An exposed, partly oily helix poses a chemical problem: a binder has to displace water from the nonpolar side chains while accommodating the polar groups beside them. The site considered here, on a response regulator receiver domain-containing protein from Salinimicrobium, mixes valine and leucines with lysines, arginines and asparagines. All structures and binding effects described below were computed, not measured.

Target sequence: MFVSNDAQSLEILVVDDDKVVTLLHKNLLRNSGLNWPPVICENGLEAFKYIEKNDGDRKHFLIFLDLNMPVLNGWKFLKKLKKLELLSRVNVVIVTSSINQKDYLKAQKYESVLYYCKKPMRLECIEKIMDHEVLKPFFTDVTAQ

Starting minibinder, 71 residues: QLPSKVATYQEQKEYYLSSPRLRRLFRQFREEFWELMAEEARKRGQGDAPAPYYARYYLPDLALDDEDDQQ

A model of the two together, with the target as the first chain:
């Protein structure tokens, strides 16, 4: 968990039903500037319940979200979050197996979505995240090398 | 669905083989992948269950073994 100078915290979730993909993403994050153990969720419902239970003032979530999942898919997850009045700030990076313009444009309608990335998740996507204005304060004291 | 997952696994492997750093990460993943496979087999209680189809895209790649140690 990352903690900023204002005692704001960041939790990272990896949400994907494919255990191979979550293992790859965990490994990539561990070896990047996001070197903090993520919470692994196998579907949107697990992720939603985790966020709801751990909601709080001064808390940020960074969510690496697959769109195609059983139980609660990524689109339904985004819809559910939009209706929920959270104290926490939610930041979503969509990581999906296929890129198409319709899904890209649909993703842009959700204010919580920061980036839309194609699988495999690449180091350059992580670099963009670490440089994002909202998230950058969590990383500048740790990874300014 | 299946063709999409196959393409994704192939693209993931190709990405991780594209540089020495990424090959080291893939080696770490491969070790944990074997542990994952063993755990999944124990949960099934049957050692004869077929390997998941995605295993063939990540199982041993001899090109990874010593390239990082050379340079």
């Amino acid at each position: 968990m990352f903690v900023s100078n204002d005692a704001q915290s960041l939790e990272i979730l990896v949400v994907d039903d494919d255990k191979v993909v979550t293992l790859l993403h965990k490994n990539l994050l561990r070896n990047s500037g996001l070197n903090w153990p993520p919470v692994i969720c196998e579907n949107g419902l697990e992720a939603f319940k985790y966020i709801e239970k751990n909601d709080g003032d001064r808390k940020h979530f960074l969510i690496f979200l697959d769109l195609n999942m059983p139980v609660l898919n990524g689109w339904k997850f985004l819809k559910k979050l939009k209706k929920l009045e959270l104290l926490s700030r939610v930041n979503v990076v969509i990581v999906t197996s296929s890129i198409n313009q319709k899904d890209y444009l649909k993703a842009q309608k959700y204010e919580s979505v920061l980036y839309y990335c194609k699988k495999p998740m690449r180091l350059e996507c992580i670099e963009k995240i670490m440089d994002h204005e909202v998230l950058k304060p969590f990383f500048t004291d740790v990874t300014a090398q | 669905q299946l063709p999409s997952k196959v393409a994704t696994y192939q693209e993931q492997k190709e990405y991780y083989l594209s540089s020495p750093r990424l090959r080291r990460l893939f080696r770490q993943f491969r070790e944990e992948f074997w542990e994952l496979m063993a755990e999944e087999a124990r949960k099934r209680g049957q050692g004869d269950a077929p390997a998941p189809y995605y295993a063939r895209y990540y199982l041993p790649d001899l090109a990874l073994d010593d390239e990082d140690d050379q340079q």

Target residues are always labelled as such; all others belong to the binder. Each design was made from the current lead, initially the starting sequence, and compared with it.

## Design 1: position 25

The mutation p.Leu25His replaced a helix 2 leucine that rested against target Asn31. The design ranked far worse, and no reliable binding pose emerged. The polar, rigid imidazole may have been a poor substitute for leucine's aliphatic surface.

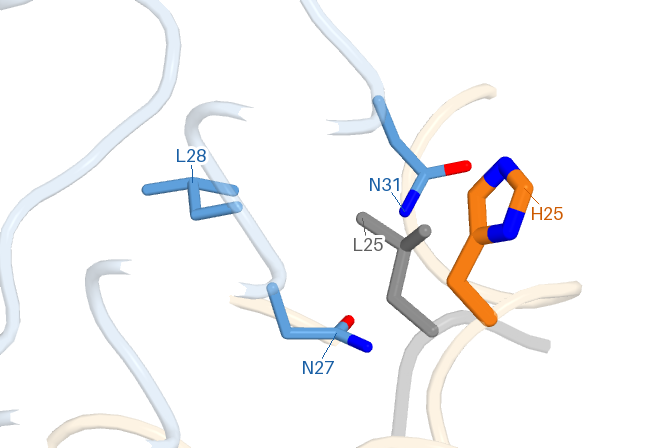
The p.Leu25His variant laid onto the earlier pose, with the old side chain gray, the new one orange, and target Asn27, Leu28 and Asn31 blue. Here and below, any dashes link polar atoms that lie close in one sampled model; some don't hold up in repeat predictions, and the text doesn't count them.

## Design 2: position 16

In helix 1, p.Tyr16Arg exchanged a ring that lay on target Leu24. Predicted binding was greatly reduced, and the binder could not be placed with confidence. Putting a charge against a leucine was probably costly.

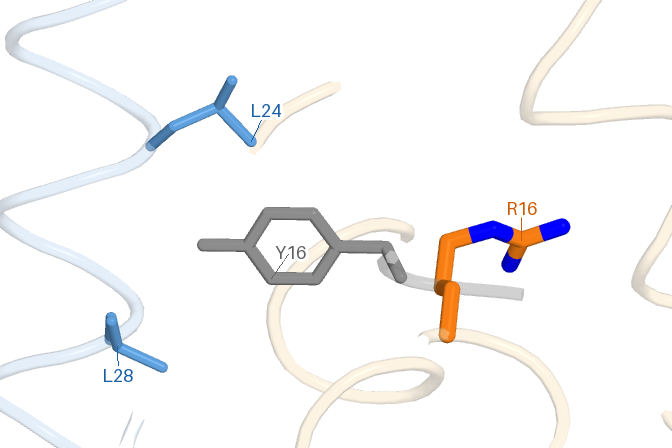
The p.Tyr16Arg variant on the earlier pose, beside target Leu24 and Leu28.

## Design 3: positions 15, 28, 33 and 36

This design combined p.Tyr15Ala/p.Gln28Asn/p.Phe33Asp/p.Leu36Ile. Tyr15 had touched target Pro120 and Arg122 and hydrogen-bonded to the target Leu123 backbone; Gln28, Phe33 and Leu36 had met target Asn31, Val20 and Lys19, respectively. Predicted binding was essentially unchanged, and the current lead stayed. In a different pose, Ala15 lost contact, Asn28 engaged target Arg30 and Asn31, and Asp33 and Ile36 lay against target Leu23. The rearrangement may have offset the loss of the rings.

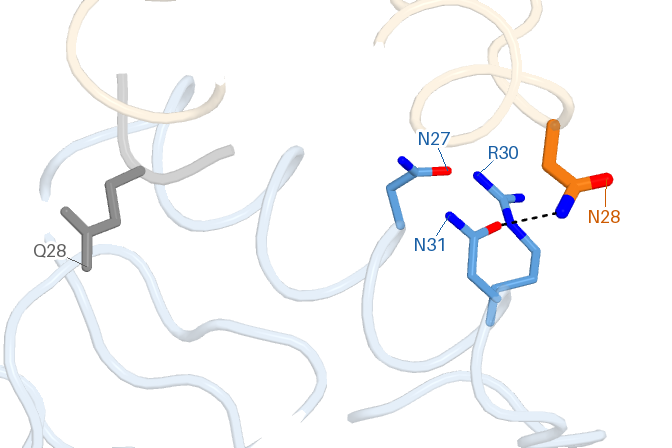
The p.Gln28Asn site with target Asn27, Arg30 and Asn31, the old binder laid onto the new pose.

## Design 4: position 12

With p.Gln12Ile, a branched hydrocarbon replaced a helix 1 amide lying against target Leu24 and Pro120. The design ranked better and became the current lead. Ile12 kept the same neighbours, whose nonpolar character probably suited it. Elsewhere, Glu11 gained a salt bridge to target Arg122, while Phe33 and Tyr54 left target Val20.

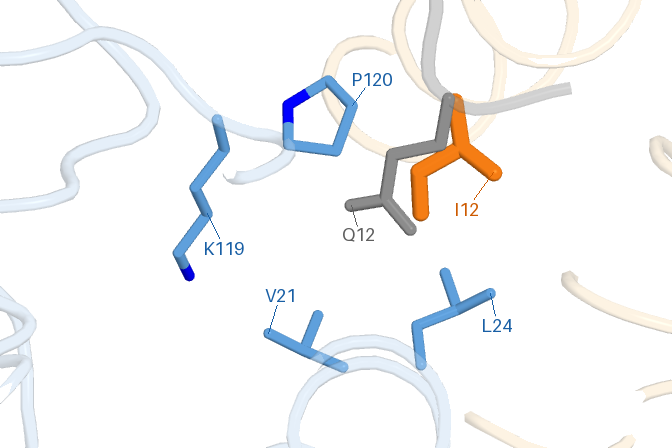
The p.Gln12Ile site among target Val21, Leu24, Lys119 and Pro120.

## Design 5: positions 9, 21, 36 and 43

Before p.Tyr9Lys/p.Arg21Thr/p.Leu36Tyr/p.Lys43Gln, Tyr9 contacted target Asp18 and Val20, and Arg21 touched target Leu123. Leu36 covered target Lys19, Val20 and Leu23, with Lys43 near that same lysine. The combination was computed to be strongly unfavorable and gave no dependable pose. Disturbed packing around target Val20 was a plausible cause, though no mutation was isolated.

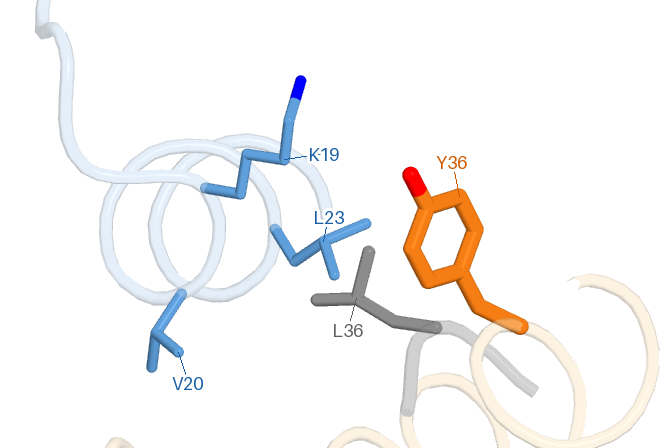
The p.Leu36Tyr site with target Lys19, Val20 and Leu23.

## Design 6: positions 5, 12, 49 and 55

The set p.Lys5Met/p.Ile12Gln/p.Ala49Leu/p.Ala55Glu altered helices 1 and 3. Lys5 had grazed target Asp18, Ile12 had met target Leu24 and Pro120, and Ala55 had touched target Val20; Ala49 had no regular partner. This design outperformed the current lead in silico and replaced it, carrying glutamine forward at position 12.

Met5 and Thr8 now lay on target Val20 as Tyr9 withdrew, and Tyr16 reached target Leu28. Gln12 stayed on target Leu24, while Leu49 and Glu55 made no lasting contact. Methionine's flexible, nonpolar chain may have helped, but the gain belonged to the whole set.

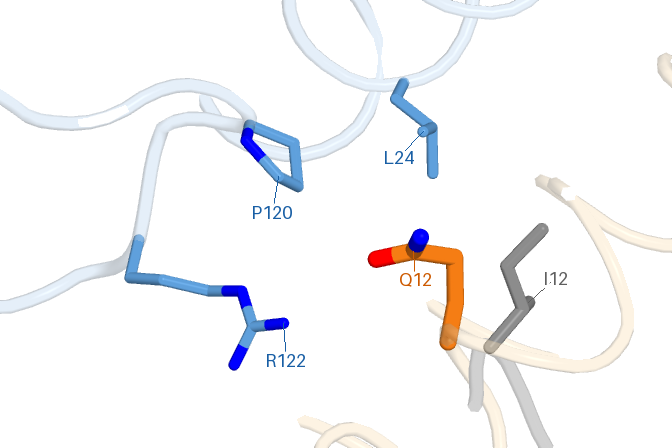
The p.Ile12Gln site with target Leu24, Pro120 and Arg122, the old binder laid onto the new pose.

## Design 7: positions 15, 21, 24 and 43

Next came p.Tyr15Gln/p.Arg21Asn/p.Arg24His/p.Lys43Tyr. Tyr15 had engaged target Arg122 and Leu123, Arg21 had touched that leucine, Arg24 had brushed target Gln145, and Lys43 had sat near target Lys19. The design ranked far worse. The pose shifted, none of the new residues held a contact, and Leu22 left target Leu123. Releasing this edge of the site probably contributed.

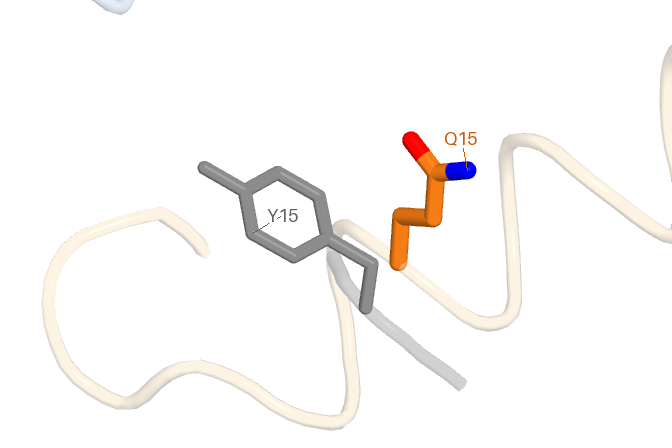
The p.Tyr15Gln site, the old binder laid onto the new pose, with no target residue close enough to draw.

## Design 8: position 50

The mutation p.Pro50Tyr changed a helix 3 residue with no persistent target contact. Predicted binding was improved, making this the current lead. Tyr50 also stayed clear of the target, so contacts did not explain the result. Replacing proline, which lacks a backbone NH, might have steadied the helix.

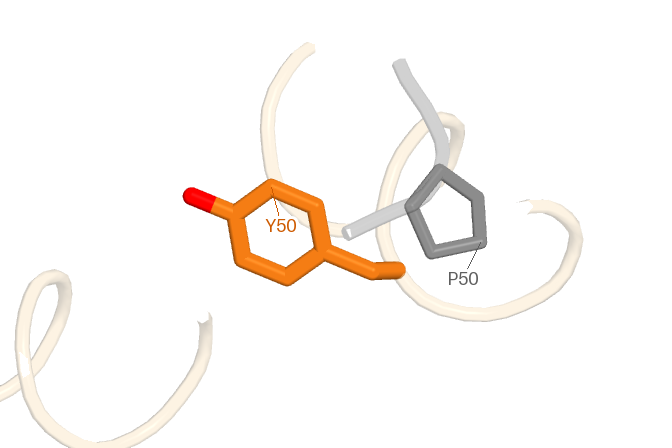
The p.Pro50Tyr site, with no target residue near enough to show.

## Design 9: position 32

In helix 2, p.Glu32Arg reversed the charge of a residue that leaned on target Leu23 and formed a salt bridge with target Arg30. It was predicted to destabilize the complex severely. Arg32 still touched the leucine, but the salt bridge was gone, suggesting that attraction had given way to repulsion.

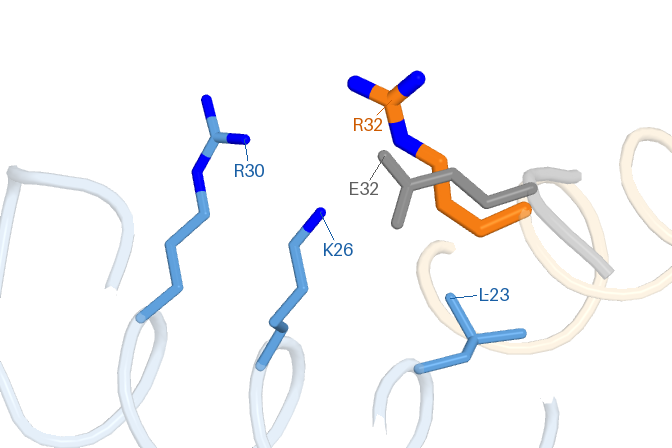
The p.Glu32Arg site with target Leu23, Lys26 and Arg30.

## Design 10: position 29

The mutation p.Phe29Tyr added a hydroxyl to a ring nestled among target Leu23, Leu24 and Asn27. The design ranked worse. Tyr29 kept those neighbours and added a backbone hydrogen bond with target Asn27. Stripping water from the hydroxyl beside the leucines may have cost more than was gained.

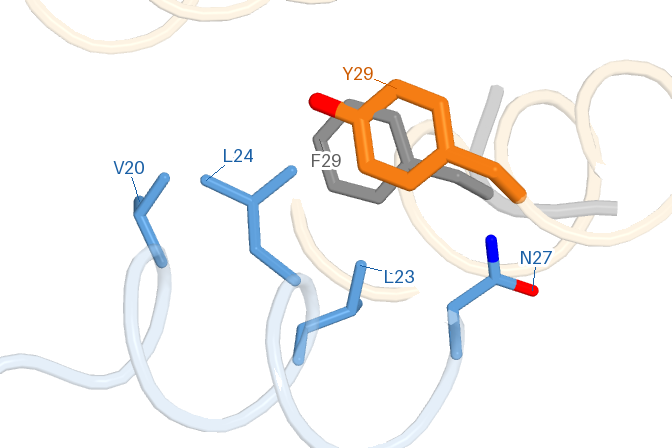
The p.Phe29Tyr site with target Val20, Leu23, Leu24 and Asn27.

## Design 11: position 33

One turn further along helix 2, p.Phe33Trp enlarged a ring resting on target Val20. It underperformed in silico by a wide margin. Trp33 reached target Leu24 as well, but Thr8 lost target Val20 and Tyr16 lost target Leu28. The bulky indole probably disturbed the seating of helix 1.

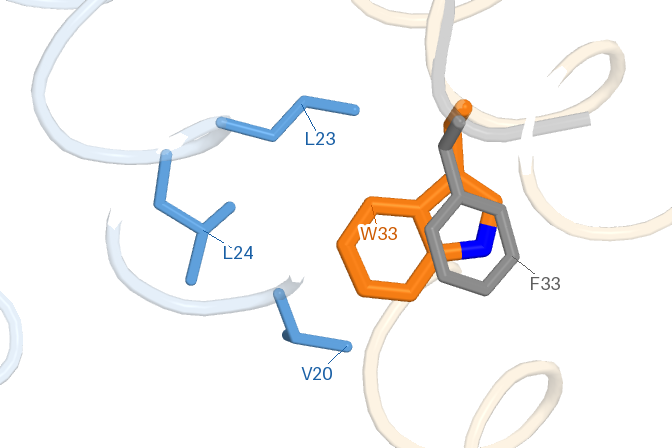
The p.Phe33Trp site with target Val20, Leu23 and Leu24.

## Design 12: positions 21, 25, 28 and 40

The mutations p.Arg21Met/p.Leu25Phe/p.Gln28Met/p.Glu40Asn all lay in helix 2. Arg21 had made only glancing contacts, Leu25 had engaged target Asn27 and Arg30, Gln28 had hydrogen-bonded to that arginine, and Glu40 had paired with target Lys19. Predicted binding was sharply reduced. Met21 grazed target Leu123, Phe25 moved to target Asn31, Met28 touched target Arg30 without a hydrogen bond, and Asn40 had no partner. The lost polar interactions may have mattered collectively.

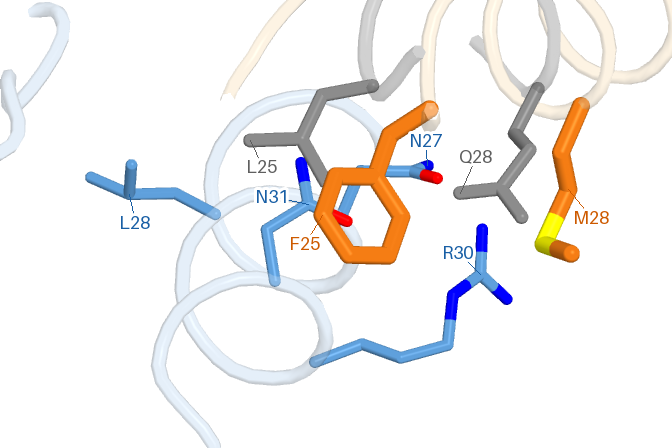
The p.Leu25Phe/p.Gln28Met sites with target Asn27, Leu28, Arg30 and Asn31.

## Design 13: position 15

With p.Tyr15Trp, indole replaced a phenol that lay on target Arg122 and hydrogen-bonded to the target Leu123 backbone. The mutation was computed to be unfavorable. Trp15 retained the packing but not the hydrogen bond. That bond probably helped in this pose, although design 3 had managed without it in another.

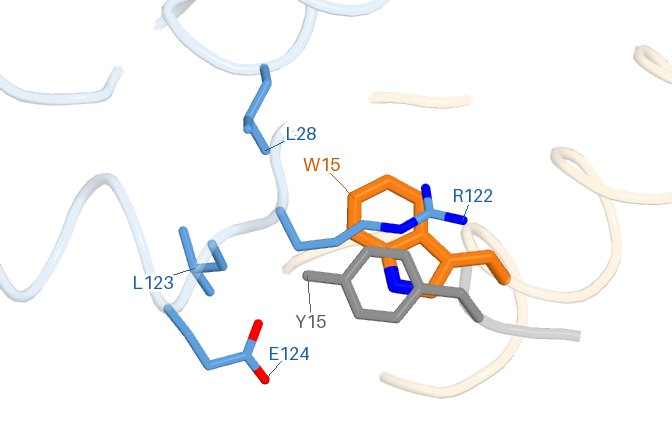
The p.Tyr15Trp site with target Leu28, Arg122, Leu123 and Glu124.

## Design 14: position 28

The mutation p.Gln28Glu put a carboxylate where an amide had hydrogen-bonded to target Arg30. The design ranked about the same and was not carried forward. Glu28 formed a salt bridge with that arginine, perhaps earning little more than the cost of partly dehydrating the charges.

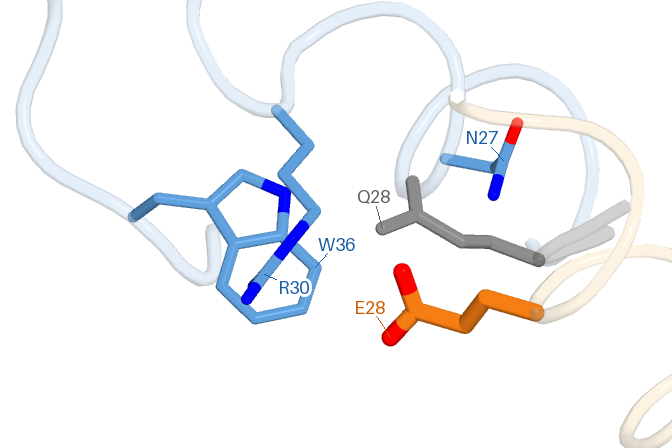
The p.Gln28Glu site with target Asn27, Arg30 and Trp36.

## Design 15: position 36

In p.Leu36Gln, an amide replaced the helix 2 leucine lying across target Lys19 and Val20. The result ranked far worse. Gln36 only skimmed target Lys19 and Leu23, and Thr8 and Tyr16 lost packing contacts. A polar group apparently covered this hydrocarbon surface poorly.

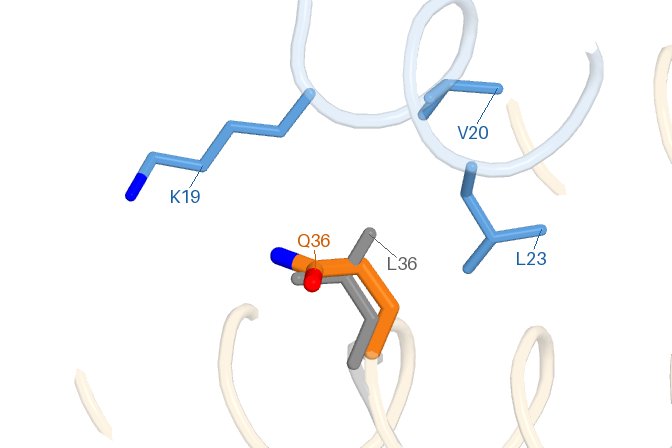
The p.Leu36Gln site with target Lys19, Val20 and Leu23.

## Design 16: positions 5, 10, 43 and 55

This design carried p.Met5His/p.Gln10Ala/p.Lys43Ala/p.Glu55Ala. Met5 had covered target Val20 and Lys43 had neighboured target Lys19; the others had no regular partners. The set was predicted to destabilize the complex greatly. The pose shifted, Tyr9 returned to target Asp18 and Val20, and none of the new residues held a contact. Losing methionine's packing may have outweighed any relief of charge repulsion, but the effects could not be separated.

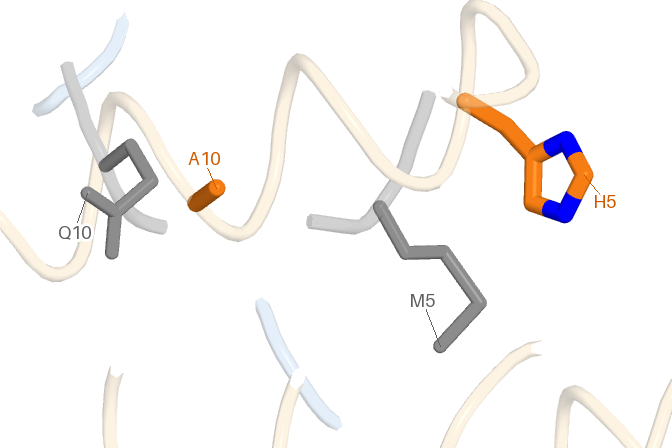
The p.Met5His/p.Gln10Ala sites, the old binder laid onto the new pose, with no target residue close enough to draw.

## Design 17: position 36

The mutation p.Leu36Ser shortened the side chain that covered target Lys19 and Val20. It was computed to be highly unfavorable. Ser36 merely brushed target Leu23, and Leu25 lost its backbone hydrogen bond with target Asn27. Together with glutamine's result and the isoleucine tolerated within design 3, this suggested a need for aliphatic bulk.

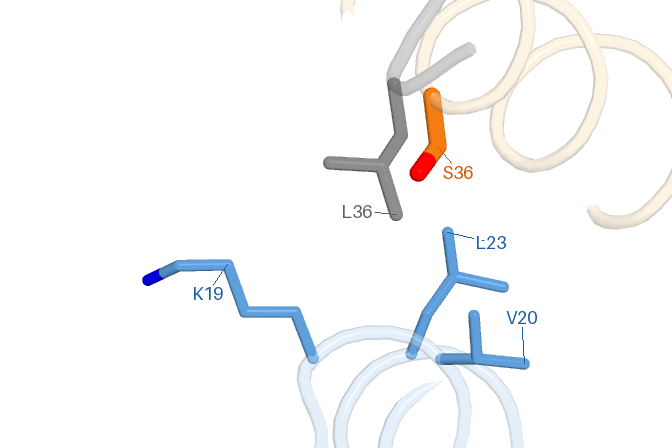
The p.Leu36Ser site with target Lys19, Val20 and Leu23.

## What the predictions favored

Design 8 was the best overall and ranked far better than the start, with a confidently predicted interface. It differed from the start by p.Lys5Met/p.Ala49Leu/p.Pro50Tyr/p.Ala55Glu.

Final sequence: QLPSMVATYQEQKEYYLSSPRLRRLFRQFREEFWELMAEEARKRGQGDLYAPYYERYYLPDLALDDEDDQQ

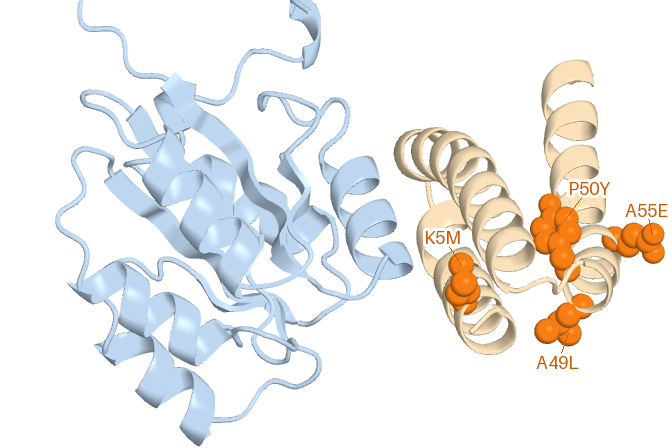
The final complex, with the target pale blue, the binder pale orange and the side chains that differ from the start as orange spheres.

The predictions favored well-fitted nonpolar cover for target Val20, Leu23, Leu24 and Leu28, supplied by aromatic Tyr16, Phe29 and Phe33, aliphatic Leu36 and possibly Met5. Leucine was preferred at position 25, and position 12 accommodated glutamine or isoleucine, the latter ranking better when compared directly. Away from the interface, tyrosine was favored over proline at position 50.

At the rim, the preferred model paired acidic Glu32 with target Arg30 and Glu40 with target Lys19, although only Glu32 was tested alone. Tyr15 supplied a hydrogen bond to the target Leu123 backbone, and either glutamine or glutamate served at position 28. The predictions argued against arginine at 16 or 32, histidine at 25, an added hydroxyl at 29, polar side chains at 36, and the bulk of tryptophan at 15 or 33.